# A nanobody against a Stenotrophomonas CdiI domain

A lone histidine sits among the helices of the surface we are looking at, and the starting nanobody reaches it with both CDR1 and CDR2. It belongs to our target, a CdiI immunity protein domain-containing protein from Stenotrophomonas. Every structure here is predicted and every outcome is a computed judgment of the interface, with no experiment behind either.

Here is the target: MDPGVSMDEDVNDYFDMIVGSLSLSFGYCLSQSEDLVREYYRKFTDPIFCSSIGMRVQDHDFFFHEGVLGMALRVQYYLVLKGSPRRDAFIDWRKEFMADGG

And here is the starting binder: QLQLVETGGGLVKPGGSLRLSCVVSGFNIRLFLMAWVRQAPGKELEWVSTINAVLGIAYYEDSVRGRFTISTDNAKNTLYLQMSSLKPEDTAVYYCARANGYDSPNIEYFDPWGQGTQVTVSS

A model of the two together, with the target as the first chain:
Amino acid sequence: MDPGVSMDEDVNDYFDMIVGSLSLSFGYCLSQSEDLVREYYRKFTDPIFCSSIGMRVQDHDFFFHEGVLGMALRVQYYLVLKGSPRRDAFIDWRKEFMADGG
Amino acid sequence: QLQLVETGGGLVKPGGSLRLSCVVSGFNIRLFLMAWVRQAPGKELEWVSTINAVLGIAYYEDSVRGRFTISTDNAKNTLYLQMSSLKPEDTAVYYCARANGYDSPNIEYFDPWGQGTQVTVSS
């Protein structure tokens, strides 16, 4: 899946895995997950949007360091659940999610 | 059950080489970043290397860059660390761990961990 910026095929496959992980974890159909991942990419790579919510802009290195499941969880937390932008809030939520098995 | 099993440690002379293996069961290494972390006697845990198994992008602590190579065999769900030009300072227990995707190299959030394999570099 191409998030709206031209990228090589290996990066597109990586984003496809994020989409699949989001669907598996939260029950969205693949097209819904694609829309969510694309919106996340657009917003969280935008320095104006990130500044408005007190977060650092996320680039490709961030996405690659976070990993497939980690990115899927961030999409759900920030975009769907409208979770707090405080760093510790996501970490606490993720710990509970991982401990409960979902 | 999540399980990481390291093998390949041993005694080697300075300048020697070893290859560590970490067989992973219970989760797919492609969904996470995978890491090697070491602990020398009486020292703190030290991050060594992390890999994105999907993209093959690897990250290294400065003291091992150029000497160590992290890799995966995704079909075998296995992580490797090829160590070359070993020095006495590399003596440690080496652990593989799953990175949970927040601030490499912040090992506080790695879970689960293997039991470790001893590497000793001595004449």

Residues are numbered sequentially along each chain, without an antibody scheme. Each trial alters the best binder so far, which we call the parent sequence.

## Trial 1: L31M and N100V

We begin in two loops at once. In CDR1, L31 rests against the target's V68 and shares a backbone hydrogen bond with its L69. In CDR3, the backbone of N100 bonds to the target's R94.

The pair comes out far ahead in the prediction, and both changes enter the parent sequence. M31 keeps the old contacts and adds the target's S21. V100 settles against the target's L69, R94 and M98, while the binder's D103 gains a salt bridge to R94. Valine plausibly suits this largely nonpolar patch, though this trial alone cannot divide the credit.

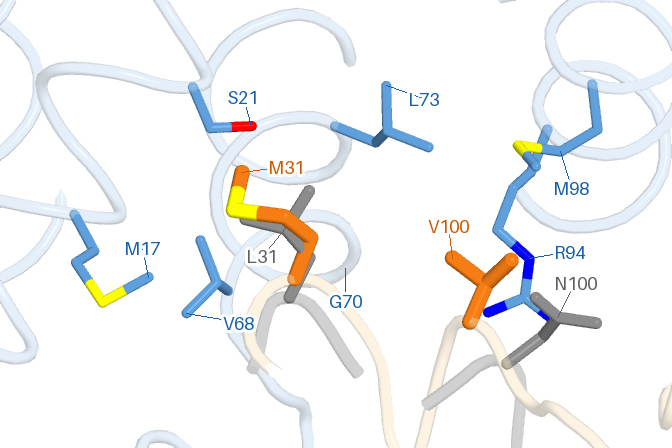
L31M and N100V near the target's S21, V68, R94 and M98, with old side chains gray, new ones orange and target residues blue. The close-ups each come from a single predicted structure, whose polar contacts are dashed; a bond that most other predictions lack is treated as absent in the text.

## Trial 2: Y109L

Further along CDR3, Y109 lies against the target's I91 and K95, and here it becomes leucine.

The result is superior by the score, so L109 is carried forward. It touches I91 but leaves K95, and the binder's V100 gains a backbone hydrogen bond with the target's G70. Perhaps the smaller hydrophobic side chain lets the loop sit more comfortably.

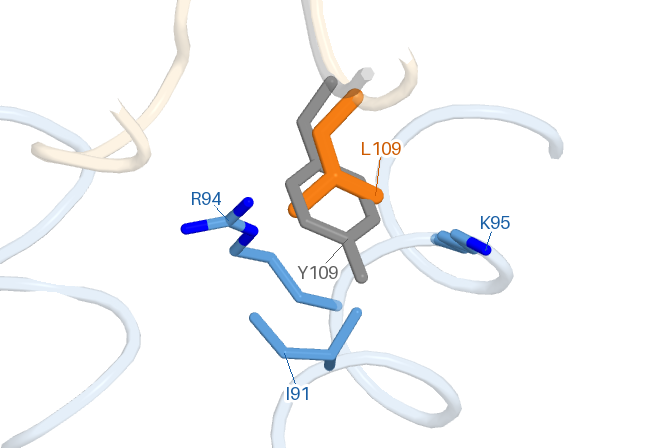
Y109L beside the target's I91, R94 and K95.

## Trial 3: Y59F

Now to that histidine, the target's H65. Y59 in CDR2 leans on it and hydrogen-bonds to it, and phenylalanine removes just the hydroxyl.

The prediction is about level, and the parent sequence keeps tyrosine. F59 holds the ring contact without the hydrogen bond, which suggests that the bond adds little.

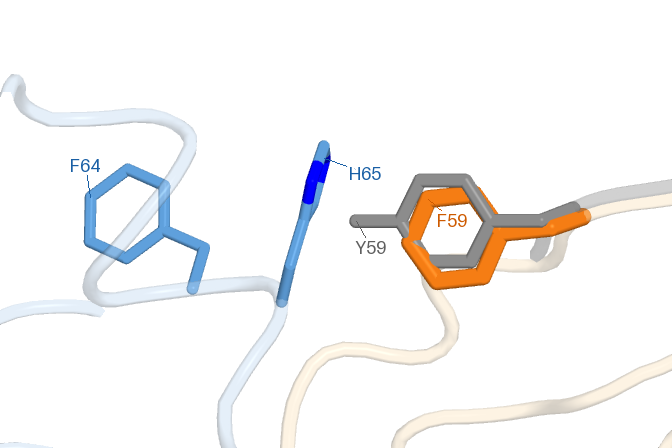
Y59F with the target's F64 and H65.

## Trial 4: L33T

In the parent sequence, L33 of CDR1 covers the target's E66 and G67. Threonine is shorter and more polar.

This change falls far behind in the prediction and is dropped. T33 only grazes the target's H65, E66 and G67, and the binder's V100 loses its bond to the target's G70. Leucine's reach probably matters here, since a glycine offers no side chain to meet it halfway.

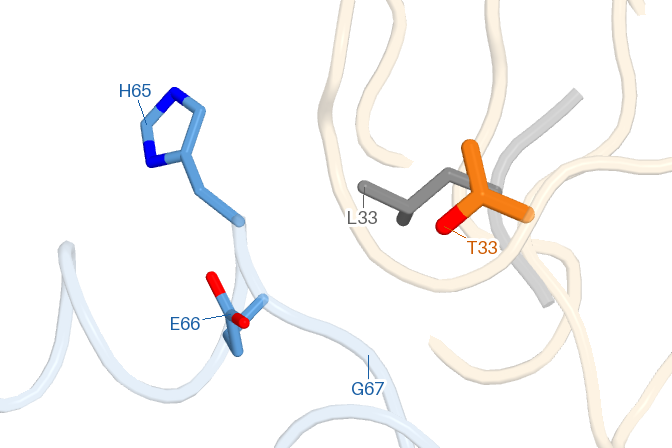
L33T facing the target's H65, E66 and G67.

## Trial 5: Y59H and L109F

Histidine replaces Y59, the partner of the target's H65, while phenylalanine replaces L109, which touches the target's I91.

By the score the combination is inferior, and neither change stays. H59 still touches and bonds to H65, F109 reaches the target's K95 as well as I91, and the binder's F32 leaves the target's M98. A cost for a ring at 109 would agree with trial 2, but the histidine may share the blame.

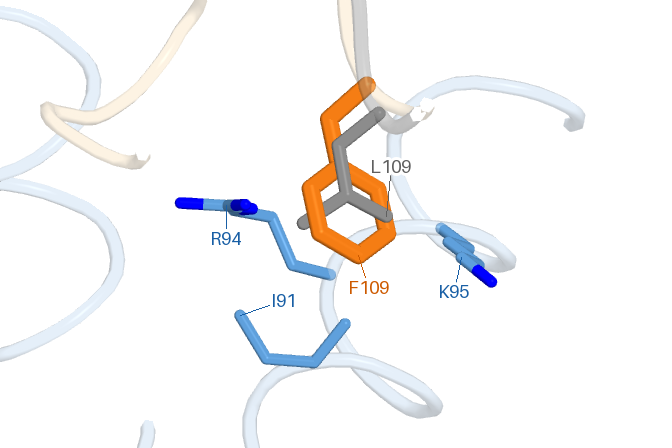
L109F near the target's I91, R94 and K95.

## Trial 6: D103Y

D103 in CDR3 forms salt bridges with the target's R87 and R94. Tyrosine trades its negative charge for a large ring.

The variant is far inferior by the score, so aspartate remains. Y103 lies along the target's R87, I91 and R94. Backbone bonds shift too: the binder's V100 switches from the target's G70 to R94, and the binder's G101 picks up the target's E66. Apparently none of this repays the lost charge pairing.

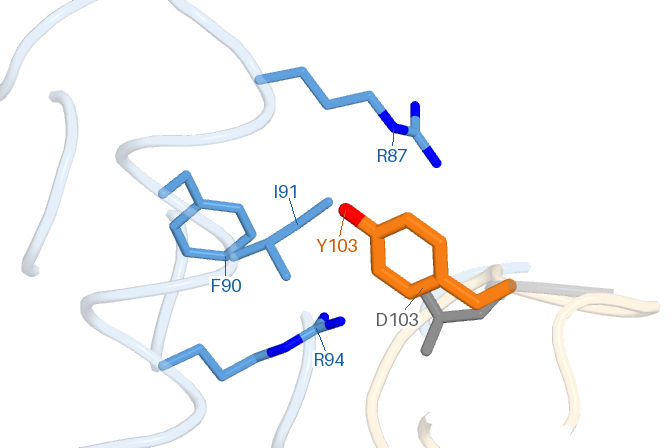
D103Y among the target's R87, F90, I91 and R94.

## Trial 7: Y59S and V100S

Serine goes in at two positions: Y59, which meets the target's H65, and V100, which sits against the target's L69, R94 and M98 and bonds to its G70.

Together they come out far behind in the prediction and are discarded. S59 hardly reaches H65, and S100 has only a backbone bond to R94. The binder's M31 and L109 lose contacts too, although its N52 and Y102 find new hydrogen bonds. Lost nonpolar contact is the likely cost, with each serine's share unresolved.

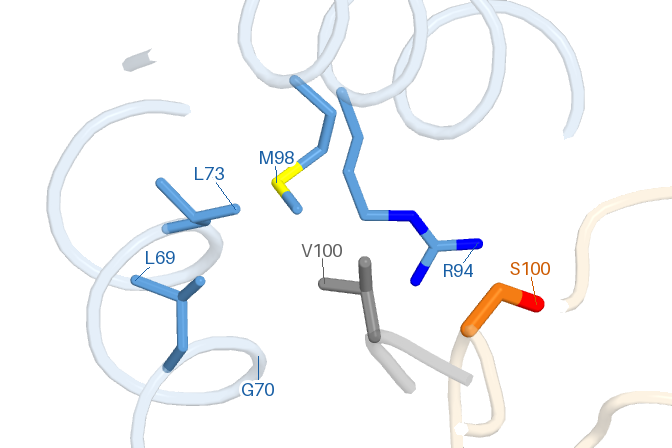
V100S with the target's L69, G70, L73, R94 and M98.

## Trial 8: Y102F

Y102 in CDR3 touches the target's H65, and its backbone bonds to the target's E66. Here it loses its hydroxyl.

The score hardly moves, and the parent sequence stands. F102 keeps both interactions. Notice that the binder's F32 leaves the target's M98, and the bond from the binder's V100 to the target's G70 disappears, so neither contact seems essential.

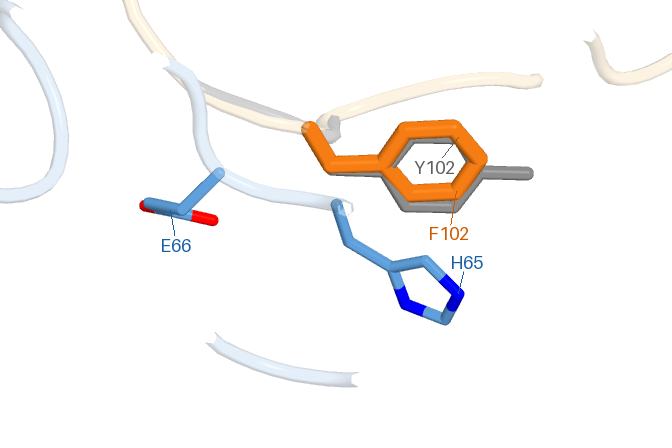
Y102F next to the target's H65 and E66.

## Trial 9: V100A

Next, V100 alone is trimmed to alanine, removing the methyl groups from a side chain that meets the target's L69, R94 and M98.

That puts the design far behind in the prediction, and valine stays. A100 is left with a backbone bond to R94, while the binder's Y102 now touches the target's F62. Being nonpolar appears insufficient without the bulk to fill this space.

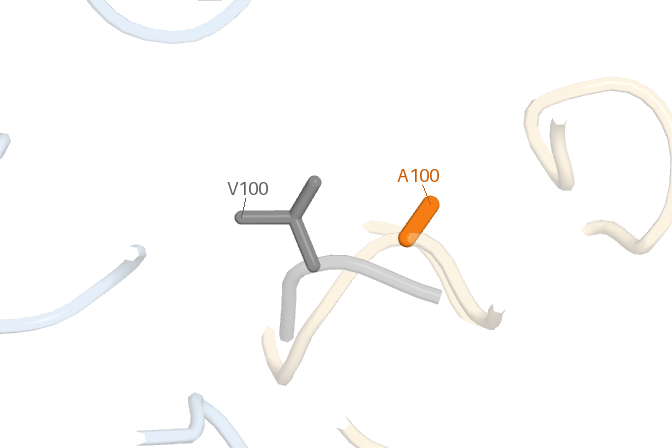
V100A with the old binder laid onto the new pose, and no target residue close enough to be drawn.

## Trial 10: R98L and L109N

These changes lie toward opposite ends of CDR3. The binder's R98 just brushes the target's M98, and its L109 rests on the target's I91.

The pair is far inferior by the score and is set aside. The prediction cannot place this binder reliably, so we have no new contacts to read. Asparagine may be a poor partner for I91, or the arginine may support the loop's shape, but both ideas are conjecture.

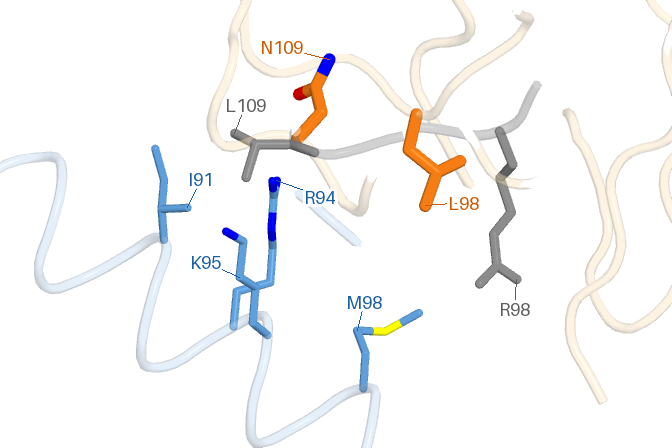
R98L and L109N with the target's I91, R94, K95 and M98.

## Trial 11: Y59L and D103I

Aliphatic side chains now replace Y59, which bonds to the target's H65, and D103, which pairs with the target's R87 and R94.

This version comes out behind in the prediction and is not kept. L59 still touches H65, and I103 contacts the target's R87 and I91, but the hydrogen bond and salt bridges are gone, and several neighbouring contacts shift. Given trial 6, the missing charge is the natural suspect, although it is not isolated here.

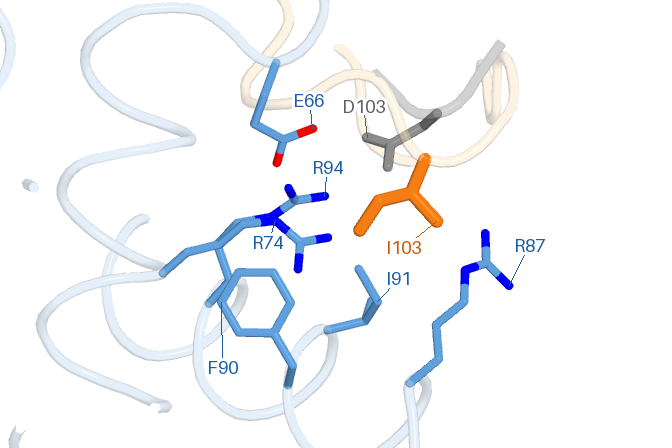
D103I near the target's R87, F90, I91 and R94.

## Trial 12: V100D

The binder's V100 touches the target's positively charged R94 along with its nonpolar L69 and M98. What does an aspartate do there?

It proves far inferior by the score, and the parent sequence keeps valine. D100 does form a salt bridge with R94, but it gives up valine's close fit against those residues. A carboxylate is costly to strip of water, and probably suits this greasy spot poorly.

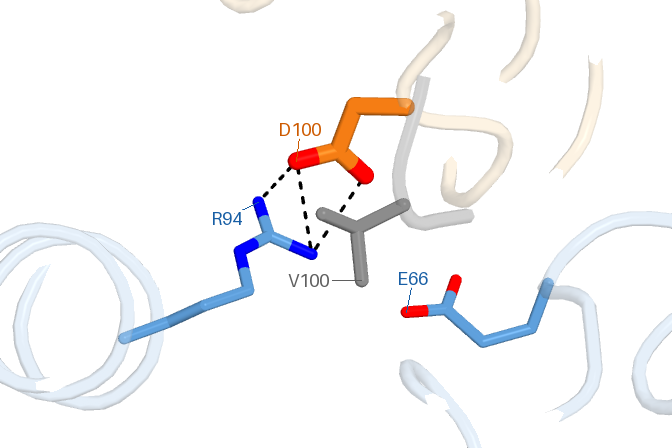
V100D with the target's E66 and R94, the old binder laid onto the new pose.

## Trial 13: Y102S

We return to Y102, with its contact to the target's H65 and backbone bond to the target's E66. Serine removes the entire ring.

The two designs finish roughly even, and tyrosine is retained. S102 preserves both interactions. Taken with the phenylalanine result, this suggests that the backbone matters more here than the side chain.

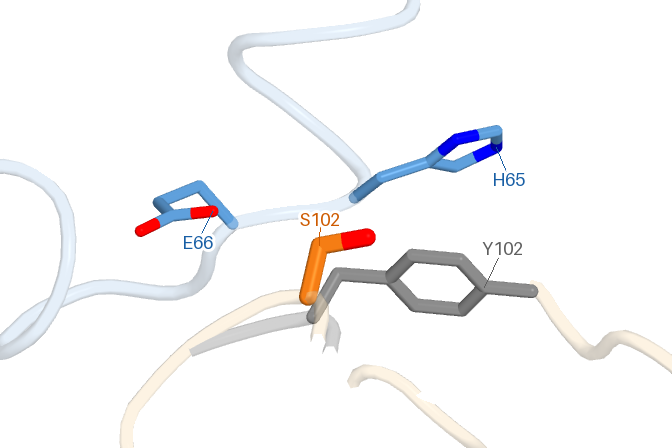
Y102S beside the target's H65 and E66.

## Trial 14: M31P and N52T

M31 touches the target's S21 and V68 and bonds to the backbone of its L69. N52, in CDR2, hydrogen-bonds to the target's Y14 and the backbone of its F64. They become proline and threonine.

The prediction places the pair behind, and both are dropped. P31 loses only S21, while T52 gives up those hydrogen bonds and touches the target's H65. The binder's R30 and L33 also lose contacts. Proline may reshape CDR1, the asparagine's bonds may be missed, or both.

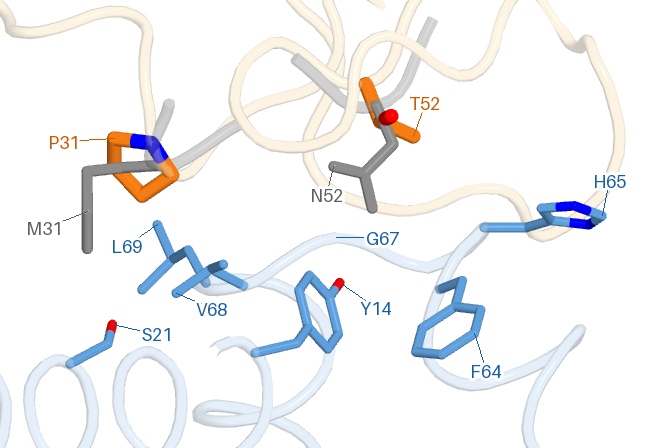
M31P and N52T near the target's Y14, S21, F64, H65, V68 and L69.

## Trial 15: R30W

R30 in CDR1 lies against the target's M17. Tryptophan swaps its flexible chain for a broad, rigid ring system.

The change is inferior by the score, so arginine stays. W30 leaves M17 and only skims the target's V68, while the binder's M31 comes away from the target's S21 and V68. The ring seems to unsettle its neighbour without finding a seat of its own.

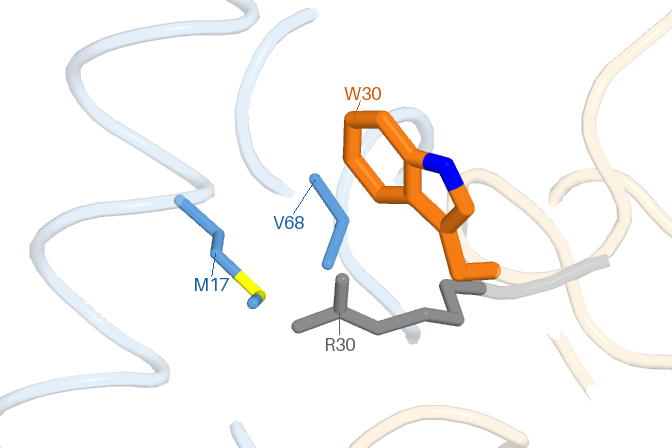
R30W with the target's M17 and V68.

## Trial 16: M31L

Here M31, in contact with the target's S21, V68 and L69, goes back to the original leucine.

The prediction is essentially a tie, and methionine remains. L31 keeps the V68 contact and the backbone bond to L69 but misses S21, and the bond from the binder's V100 to the target's G70 lapses. This points to N100V as the main source of the gain in trial 1.

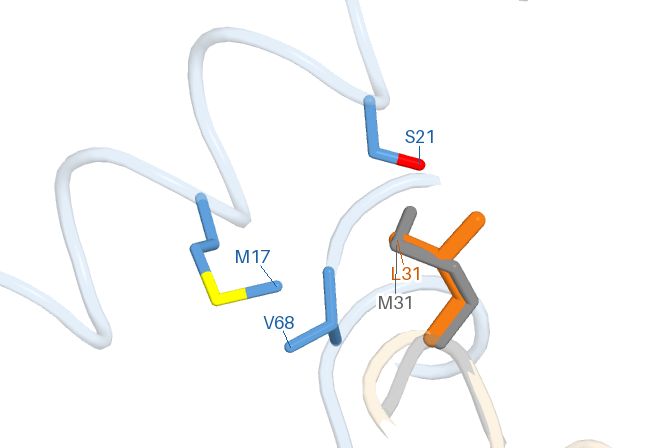
M31L beside the target's M17, S21 and V68.

## Trial 17: M31E and G101W

Glutamate replaces M31, next to the target's S21 and V68. Tryptophan replaces G101 in CDR3, which has only glancing contact with the target's E66 and R94.

The design lands far behind in the prediction and is not adopted. No dependable arrangement of the complex emerges, so contacts cannot explain the result. A charge beside V68 could be costly, as could a bulky residue where the loop may need glycine.

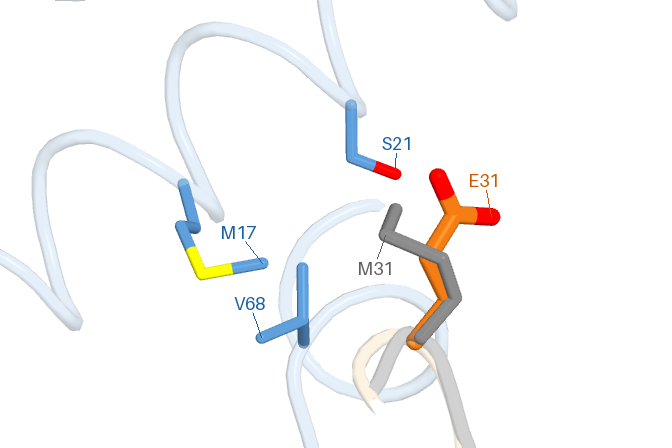
M31E with the target's M17, S21 and V68.

## What this target wants

The best design overall carries L31M, N100V and Y109L. It comes out far ahead of the start in the prediction, with a confidently modelled interface.

Its sequence is: QLQLVETGGGLVKPGGSLRLSCVVSGFNIRMFLMAWVRQAPGKELEWVSTINAVLGIAYYEDSVRGRFTISTDNAKNTLYLQMSSLKPEDTAVYYCARAVGYDSPNIELFDPWGQGTQVTVSS

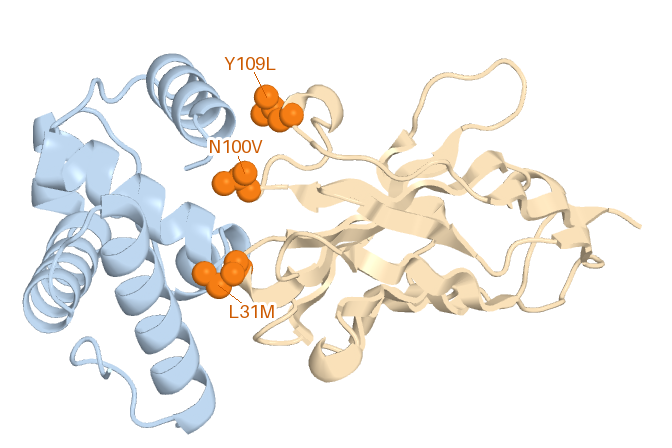
The whole final complex, with the target pale blue, the binder pale orange and the side chains that differ from the start as orange spheres.

The clearest preferences are at binder positions 100, 103 and 33. The predictions favor a branched hydrophobic side chain at 100, valine, against the target's L69, R94 and M98. They favor aspartate at 103, pairing with the target's R87 and R94, and the reach of leucine at 33, across the target's E66 and G67.

Around that core, they prefer leucine to tyrosine at binder position 109, and arginine to tryptophan at 30. The binder's N52 looks worth keeping, though it is never changed alone, and its F32, V54, L55 and I57 supply nonpolar contacts that go untested. There is room for leucine or methionine at 31, tyrosine or phenylalanine at 59, and even serine at 102.

For predicted binding, avoid small or polar residues at 100, a short polar one at 33, and loss of the charge at 103. A new contact, even a salt bridge, has to be weighed against the fit it replaces.